The binding site on this LysR substrate-binding domain-containing protein mixes hydrophobic side chains with charged ones, across both helices and strands. A binder must cover the nonpolar surface without paying too much to strip water from the polar groups beside it.

Target sequence: MKRREADIAIRNFRPTEPDLIAKKVGDGEARLYATTGYIEQLGIPRVPYDLRGAAFVGLDRGNGLLNALNAMGFNLTVKNFPVSTENHLVMWDMVRQGLGIGVVDDRIGEAEPLVQQVLPEMEPMVFPIWLVAHRELNSSRRIRMVFDLLAKELAKALAQNLT

Starting binder, an 81-residue miniprotein: MSEEELLKFKLSITDENGQSFEVIEVLRSKKIDDDTTLFWIRLRSPSGSEFTAIGAVLGDDVIVLNELLGGSAPKKIKLKS

Co-folded model of the target and the binder:
Amino acid sequence: MKRREADIAIRNFRPTEPDLIAKKVGDGEARLYATTGYIEQLGIPRVPYDLRGAAFVGLDRGNGLLNALNAMGFNLTVKNFPVSTENHLVMWDMVRQGLGIGVVDDRIGEAEPLVQQVLPEMEPMVFPIWLVAHRELNSSRRIRMVFDLLAKELAKALAQNLT
Amino acid sequence: MSEEELLKFKLSITDENGQSFEVIEVLRSKKIDDDTTLFWIRLRSPSGSEFTAIGAVLGDDVIVLNELLGGSAPKKIKLKS
């Protein structure tokens, strides 16, 4: 019910809600980032096991990030996710304040002077990037045209930035 | 809307928390028709994070998307001068 307005948003996962329309615009490569001070609190981790006591800032309502990290051998539990948000800007602000480890596109993390990579020898996580809006978008031709144009331009920008 | 007009604005990106973002640079713009202009801008959050965003002016409405981080789309807003 909360998405009845003509909201257009980006998601880092394939949306499953039946009331959304969606277009995939590309992929990103994400890495783990935390403030220098937080990394020092952890004892300067070198392997995934060293993160067993670390806090991660979650990015969705489910266990998607937990499951993705565990597929890479992190062996985490829900206790490692004391806070979670669907708002990427809020998640990033929490990470920048030293509240835990965040997983973000490397172009964002590498541009931020307050953070460093956690486990920098680890292979990046590939995340899909989707543009989404409510199906009520079909009631406005202008908003649908803008959605399609934004999706096209985002796909183009992501392709240029990845090369 | 011109790049000069965009730089005179404080865009209000309304998410669930009502945060307001500053436009610090217009990277480019592309007029599509009389009522529609796409733009690429750099934004600064209240906490000082800087982002590149793409958006559209659609008549009196503005839509802004964080190109790389994702996030909530802004609600429809009128540009303030």

All structures and binding outcomes here are computed predictions, not measurements. Each mutant is compared with the parent, the best design so far, and its substitution is carried forward only if it improves on that parent.

## Mutant 1: A73L

Binder Ala73, in a loop, rests against target Ala9. Leucine leaves predicted stability essentially unchanged. The pose shifts and Leu73 finds no lasting partner, so its extra bulk apparently goes unused.

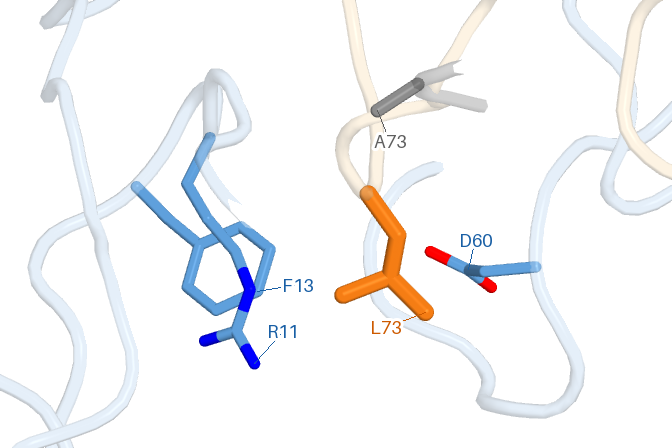
A73L, with the old binder overlaid on the new pose, near target Arg11, Phe13 and Asp60; the old side chain is gray, the new one orange and target residues blue. Dashes in these pictures mark polar contacts in a single prediction; only those that persist from model to model count as bonds in the text.

## Mutant 2: L69K

Binder loop residue Leu69 contacts target His88, Val104 and Ile108, and its backbone hydrogen-bonds to His88. Lysine is predicted to destabilize the complex. The binder shifts and Lys69 lies against target Asn12 instead, plausibly because a charge suits the largely nonpolar patch poorly.

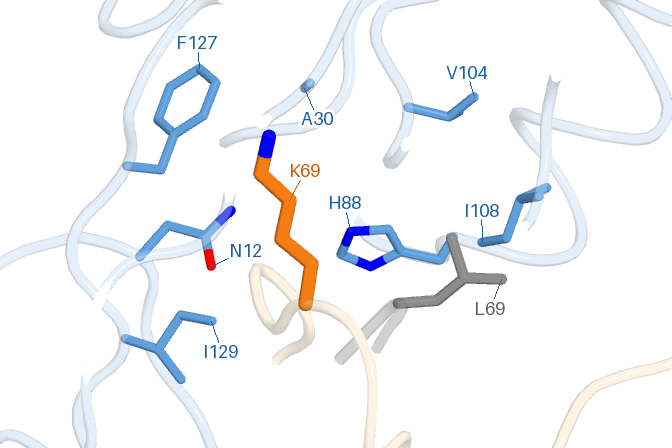
L69K with target Asn12, His88, Val104 and Ile108.

## Mutant 3: L68Q

In the same loop, binder Leu68 meets target Arg107 and Ile108. The predicted effect of glutamine is neutral. Gln68 retains the Ile108 contact, suggesting that a polar side chain of similar size serves in this pose.

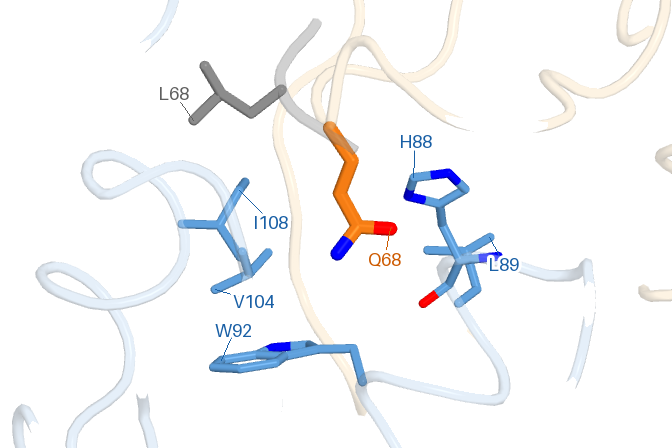
L68Q, old binder overlaid on the new pose, with target His88, Leu89, Trp92 and Ile108.

## Mutant 4: L58D

Binder Leu58, on the third strand, lies against Arg142 and Val146 of a target helix. With aspartate, the predicted effect is negative. Asp58 keeps both neighbors and forms a salt bridge to Arg142, but the ion pair probably cannot repay the cost of placing a carboxylate beside valine.

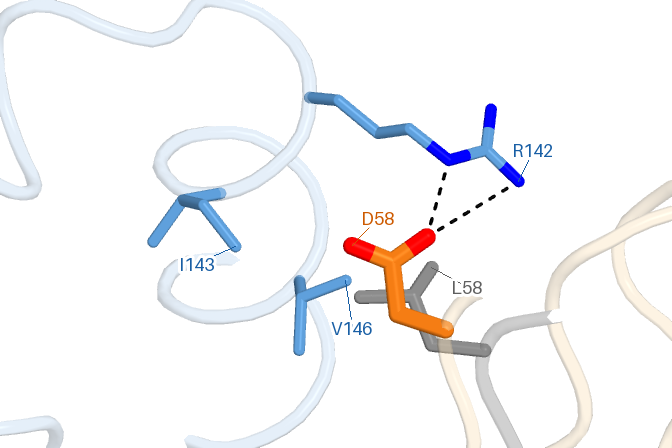
L58D with target Arg142, Ile143 and Val146.

## Mutant 5: I63A

On the binder's fourth strand, Ile63 sits against target strand residue Ile8. Alanine is predicted to destabilize the complex severely. No reliable binding arrangement emerges, so new contacts cannot be assigned. The larger side chain probably supplies essential hydrophobic packing.

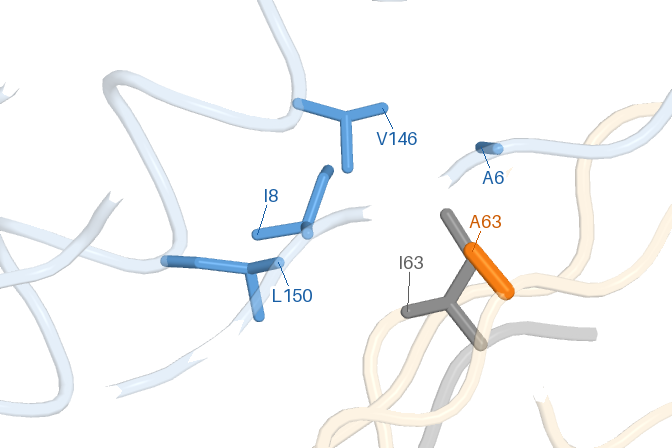
I63A with target Ala6, Ile8, Val146 and Leu150.

## Mutant 6: S49I

Binder Ser49, on the third strand, hydrogen-bonds to target Asp93 and Arg96. Isoleucine is predicted to stabilize the complex, and this mutant becomes the parent. Ile49 nestles against target Leu89, Trp92 and Arg96. Burying this helix face likely pays better than hydrogen bonds that water can also supply. The pose shifts too: binder Asp35 pairs with target Arg142, and the backbone of binder Glu67 bonds to target His88.

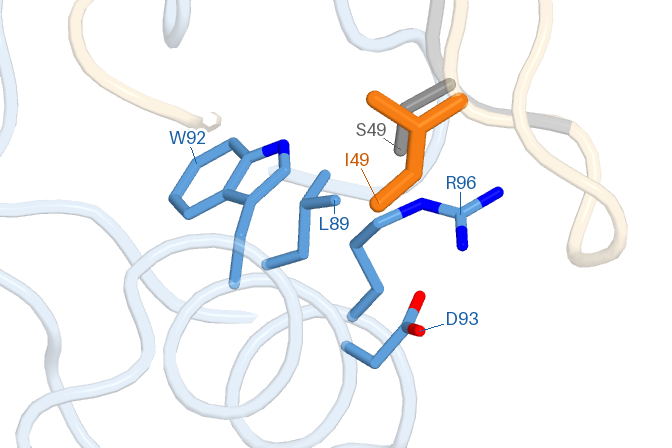
S49I with target Leu89, Trp92, Asp93 and Arg96.

## Mutant 7: L69N

In this parent, binder Leu69 only grazes target Leu89. Asparagine is predicted to destabilize the complex. Asn69 has no persistent contact, and binder Glu67 loses its bond to target His88. Since lysine also scored as a loss, leucine may help hold the loop in shape.

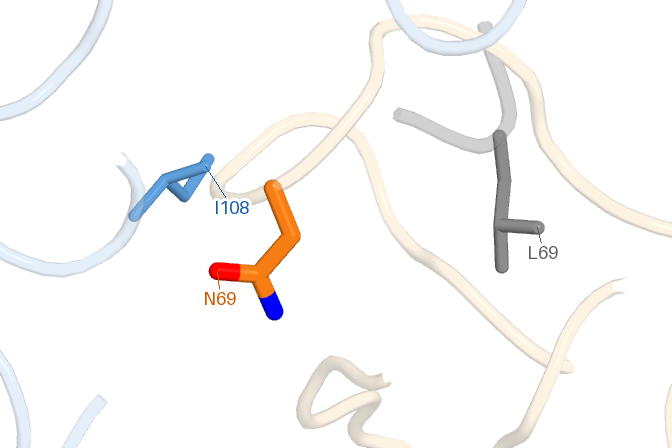
L69N, old binder overlaid on the new pose, with target Ile108.

## Mutant 8: S47T

Binder loop residue Ser47 hydrogen-bonds to target Asp93. Threonine makes no appreciable difference to predicted stability. Thr47 keeps that bond, presumably through the conserved hydroxyl, and adds packing against Asp93 and a backbone bond to target Arg96 without net benefit.

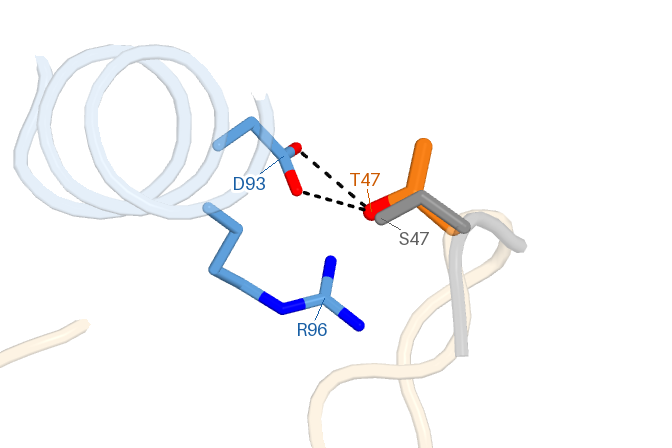
S47T with target Asp93 and Arg96.

## Mutant 9: W40R

Binder Trp40, on the second strand, leans on target Ala157. For arginine, the predicted effect is neutral. Arg40 only brushes Ala157, while other contacts are gained and lost, so the aromatic ring seems dispensable.

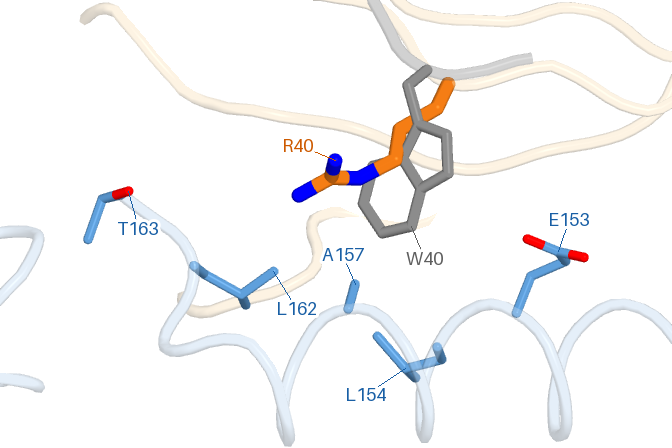
W40R with target Glu153, Leu154 and Ala157.

## Mutant 10: E67S

Binder loop residue Glu67 contacts target Ile108 and Phe127 and bonds through its backbone to His88, but lies near the like-charged target Asp105. The predicted effect of serine is negative. The pose shifts, leaving Ser67 skimming target Ile10, Leu154 and Thr163. Glutamate's packing likely outweighs the repulsion it incurs.

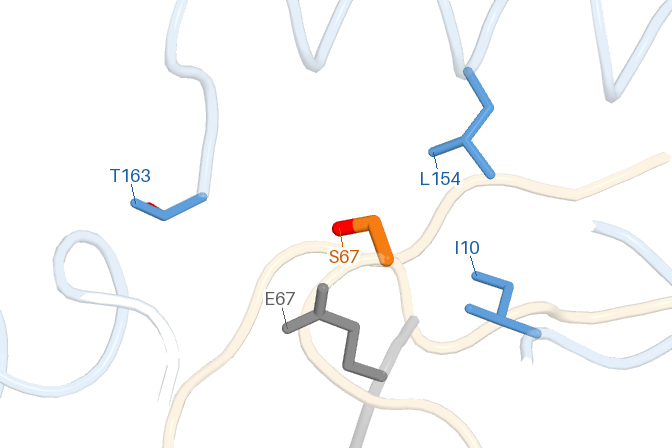
E67S, old binder overlaid on the new pose, with target Ile10, Leu154 and Thr163.

## Mutant 11: K30V

From the binder's first strand, Lys30 just reaches target Glu153. Valine is predicted to destabilize the complex. Val30 has no stable partner, and binder Leu65 loses contact with target Leu150. A lost electrostatic attraction may contribute, though the original contact is faint.

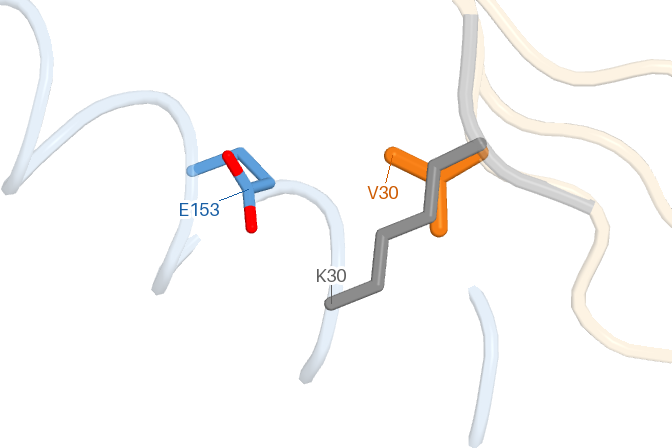
K30V with target Glu153.

## Mutant 12: Q19N

Binder Gln19, in a loop, makes glancing contact with target Leu89. The predicted effect of asparagine is positive, and the new parent carries S49I+Q19N. The shorter Asn19 has no consistent target partner, and the contacts do not explain the gain.

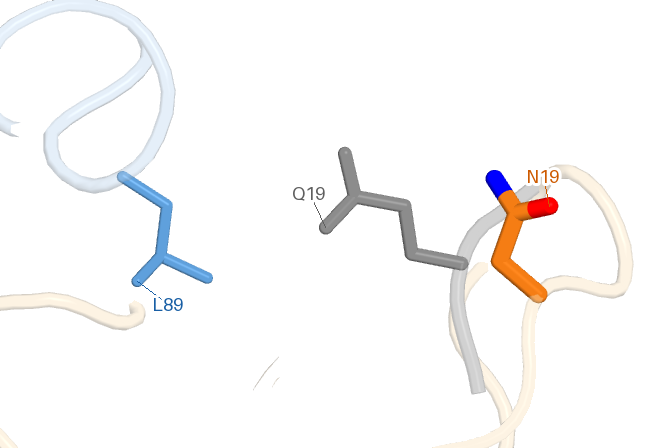
Q19N with target Leu89.

## Mutant 13: G70L

Binder loop residue Gly70 lightly touches target Ala9, Ile10 and His88. Leucine here is predicted to destabilize the complex. Leu70 reaches target Leu89, but binder Glu67 loses its hold on target His88 and Ile108. The loop may need glycine's small size or backbone freedom.

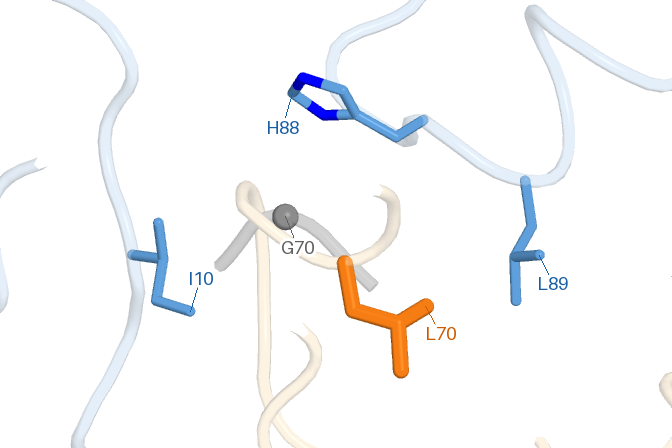
G70L with target Ile10, His88 and Leu89.

## Mutant 14: L68G

Binder Leu68 now sits among target His88, Leu89, Trp92 and Ile108. Glycine has a negative predicted effect. Gly68 merely skirts target Val104, Asp105, Arg107 and Ile108. Glutamine was tolerated in the earlier pose, so side-chain bulk may matter more than strict hydrophobicity.

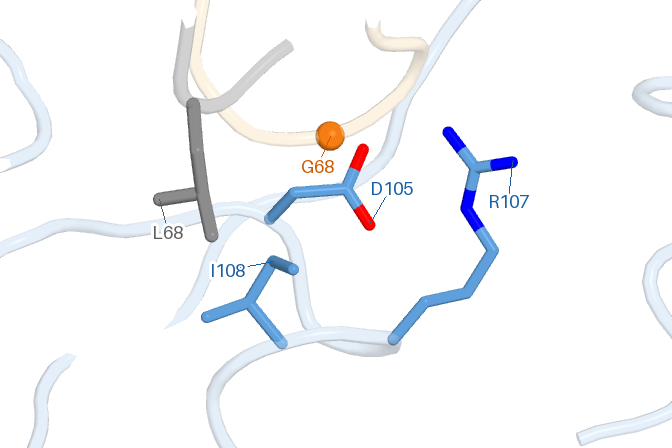
L68G, old binder overlaid on the new pose, with target Asp105, Arg107 and Ile108.

## Mutant 15: T36L

On the binder's second strand, Thr36 hydrogen-bonds to target Arg142 and contacts Met145. The change to leucine is predicted to destabilize the complex. Leu36 trades both interactions for contact with target Val146. Threonine's hydroxyl and methyl probably match this mixed surface better.

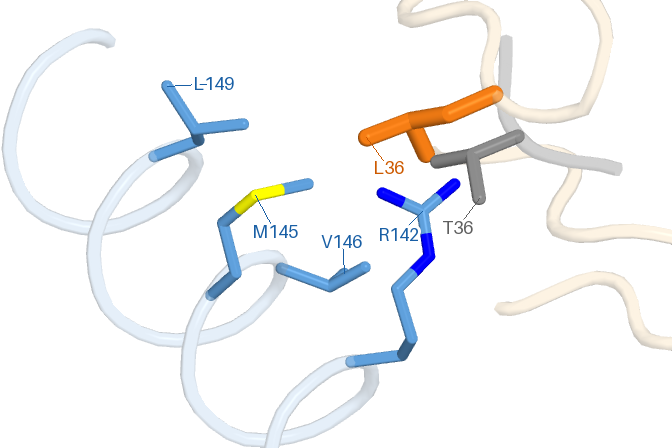
T36L with target Arg142, Met145 and Val146.

## Mutant 16: L38I

Further along that strand, binder Leu38 lies loosely by target Leu149, Leu150 and Glu153. With isoleucine, the predicted effect is negative. Ile38 fits more closely against both leucines, but binder Leu65 loses target Leu131 and Leu150. The local gain may come at the expense of neighboring packing.

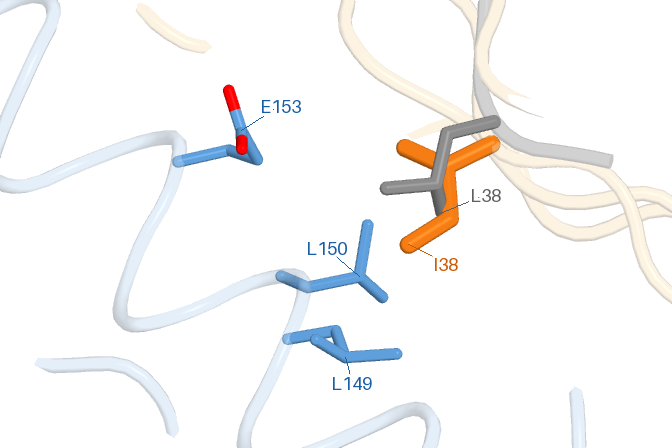
L38I with target Leu149, Leu150 and Glu153.

## Mutant 17: L58I

Binder Leu58 still rests against target Arg142 and Val146. Isoleucine is predicted to destabilize the complex. Ile58 keeps both contacts and adds target Ile143, so lost contacts are no explanation. Together with the aspartate result, this suggests a preference for leucine's shape as well as its nonpolar character.

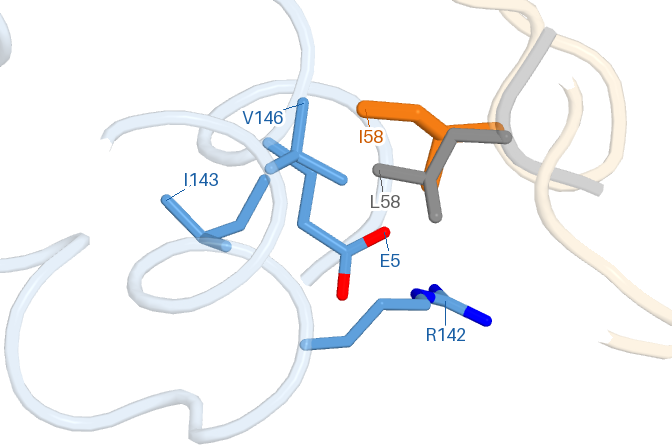
L58I with target Arg142, Ile143 and Val146.

## What the target wants

The best design carries S49I+Q19N. Its interface is modelled with confidence, and the pair is predicted to stabilize the complex greatly relative to the start.

Final binder: MSEEELLKFKLSITDENGNSFEVIEVLRSKKIDDDTTLFWIRLRSPSGIEFTAIGAVLGDDVIVLNELLGGSAPKKIKLKS

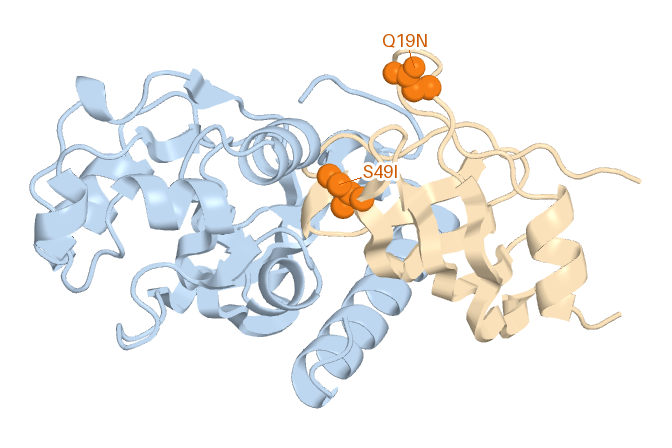
The final complex, with the target pale blue, the binder pale orange and the substituted side chains as orange spheres.

The predictions favor hydrophobic side chains on the binder's strands: Ile63 against target Ala6 and Ile8, Ile49 against target Leu89 and Trp92, and Leu58 against target Val146. Binder Ile54 and Leu65, neither of them varied, extend this packing around target Leu150.

In the binder's loop by target His88, they favor the long Glu67, a substantial side chain at 68, leucine at 69 and glycine at 70. Beside target Arg142 they favor binder Thr36, with binder Asp33 and Asp35 providing salt bridges. Binder Lys30, Leu38 and Asn19 are also preferred, for less certain reasons, whereas binder positions 40, 47 and 73 tolerate the substitutions tried.

The predictions argue against shrinking binder residues 63, 67 or 68, placing charge at 58 or 69, adding bulk at 70, and assuming that isoleucine can stand in for leucine. An added contact or salt bridge does not by itself make a predicted complex more stable.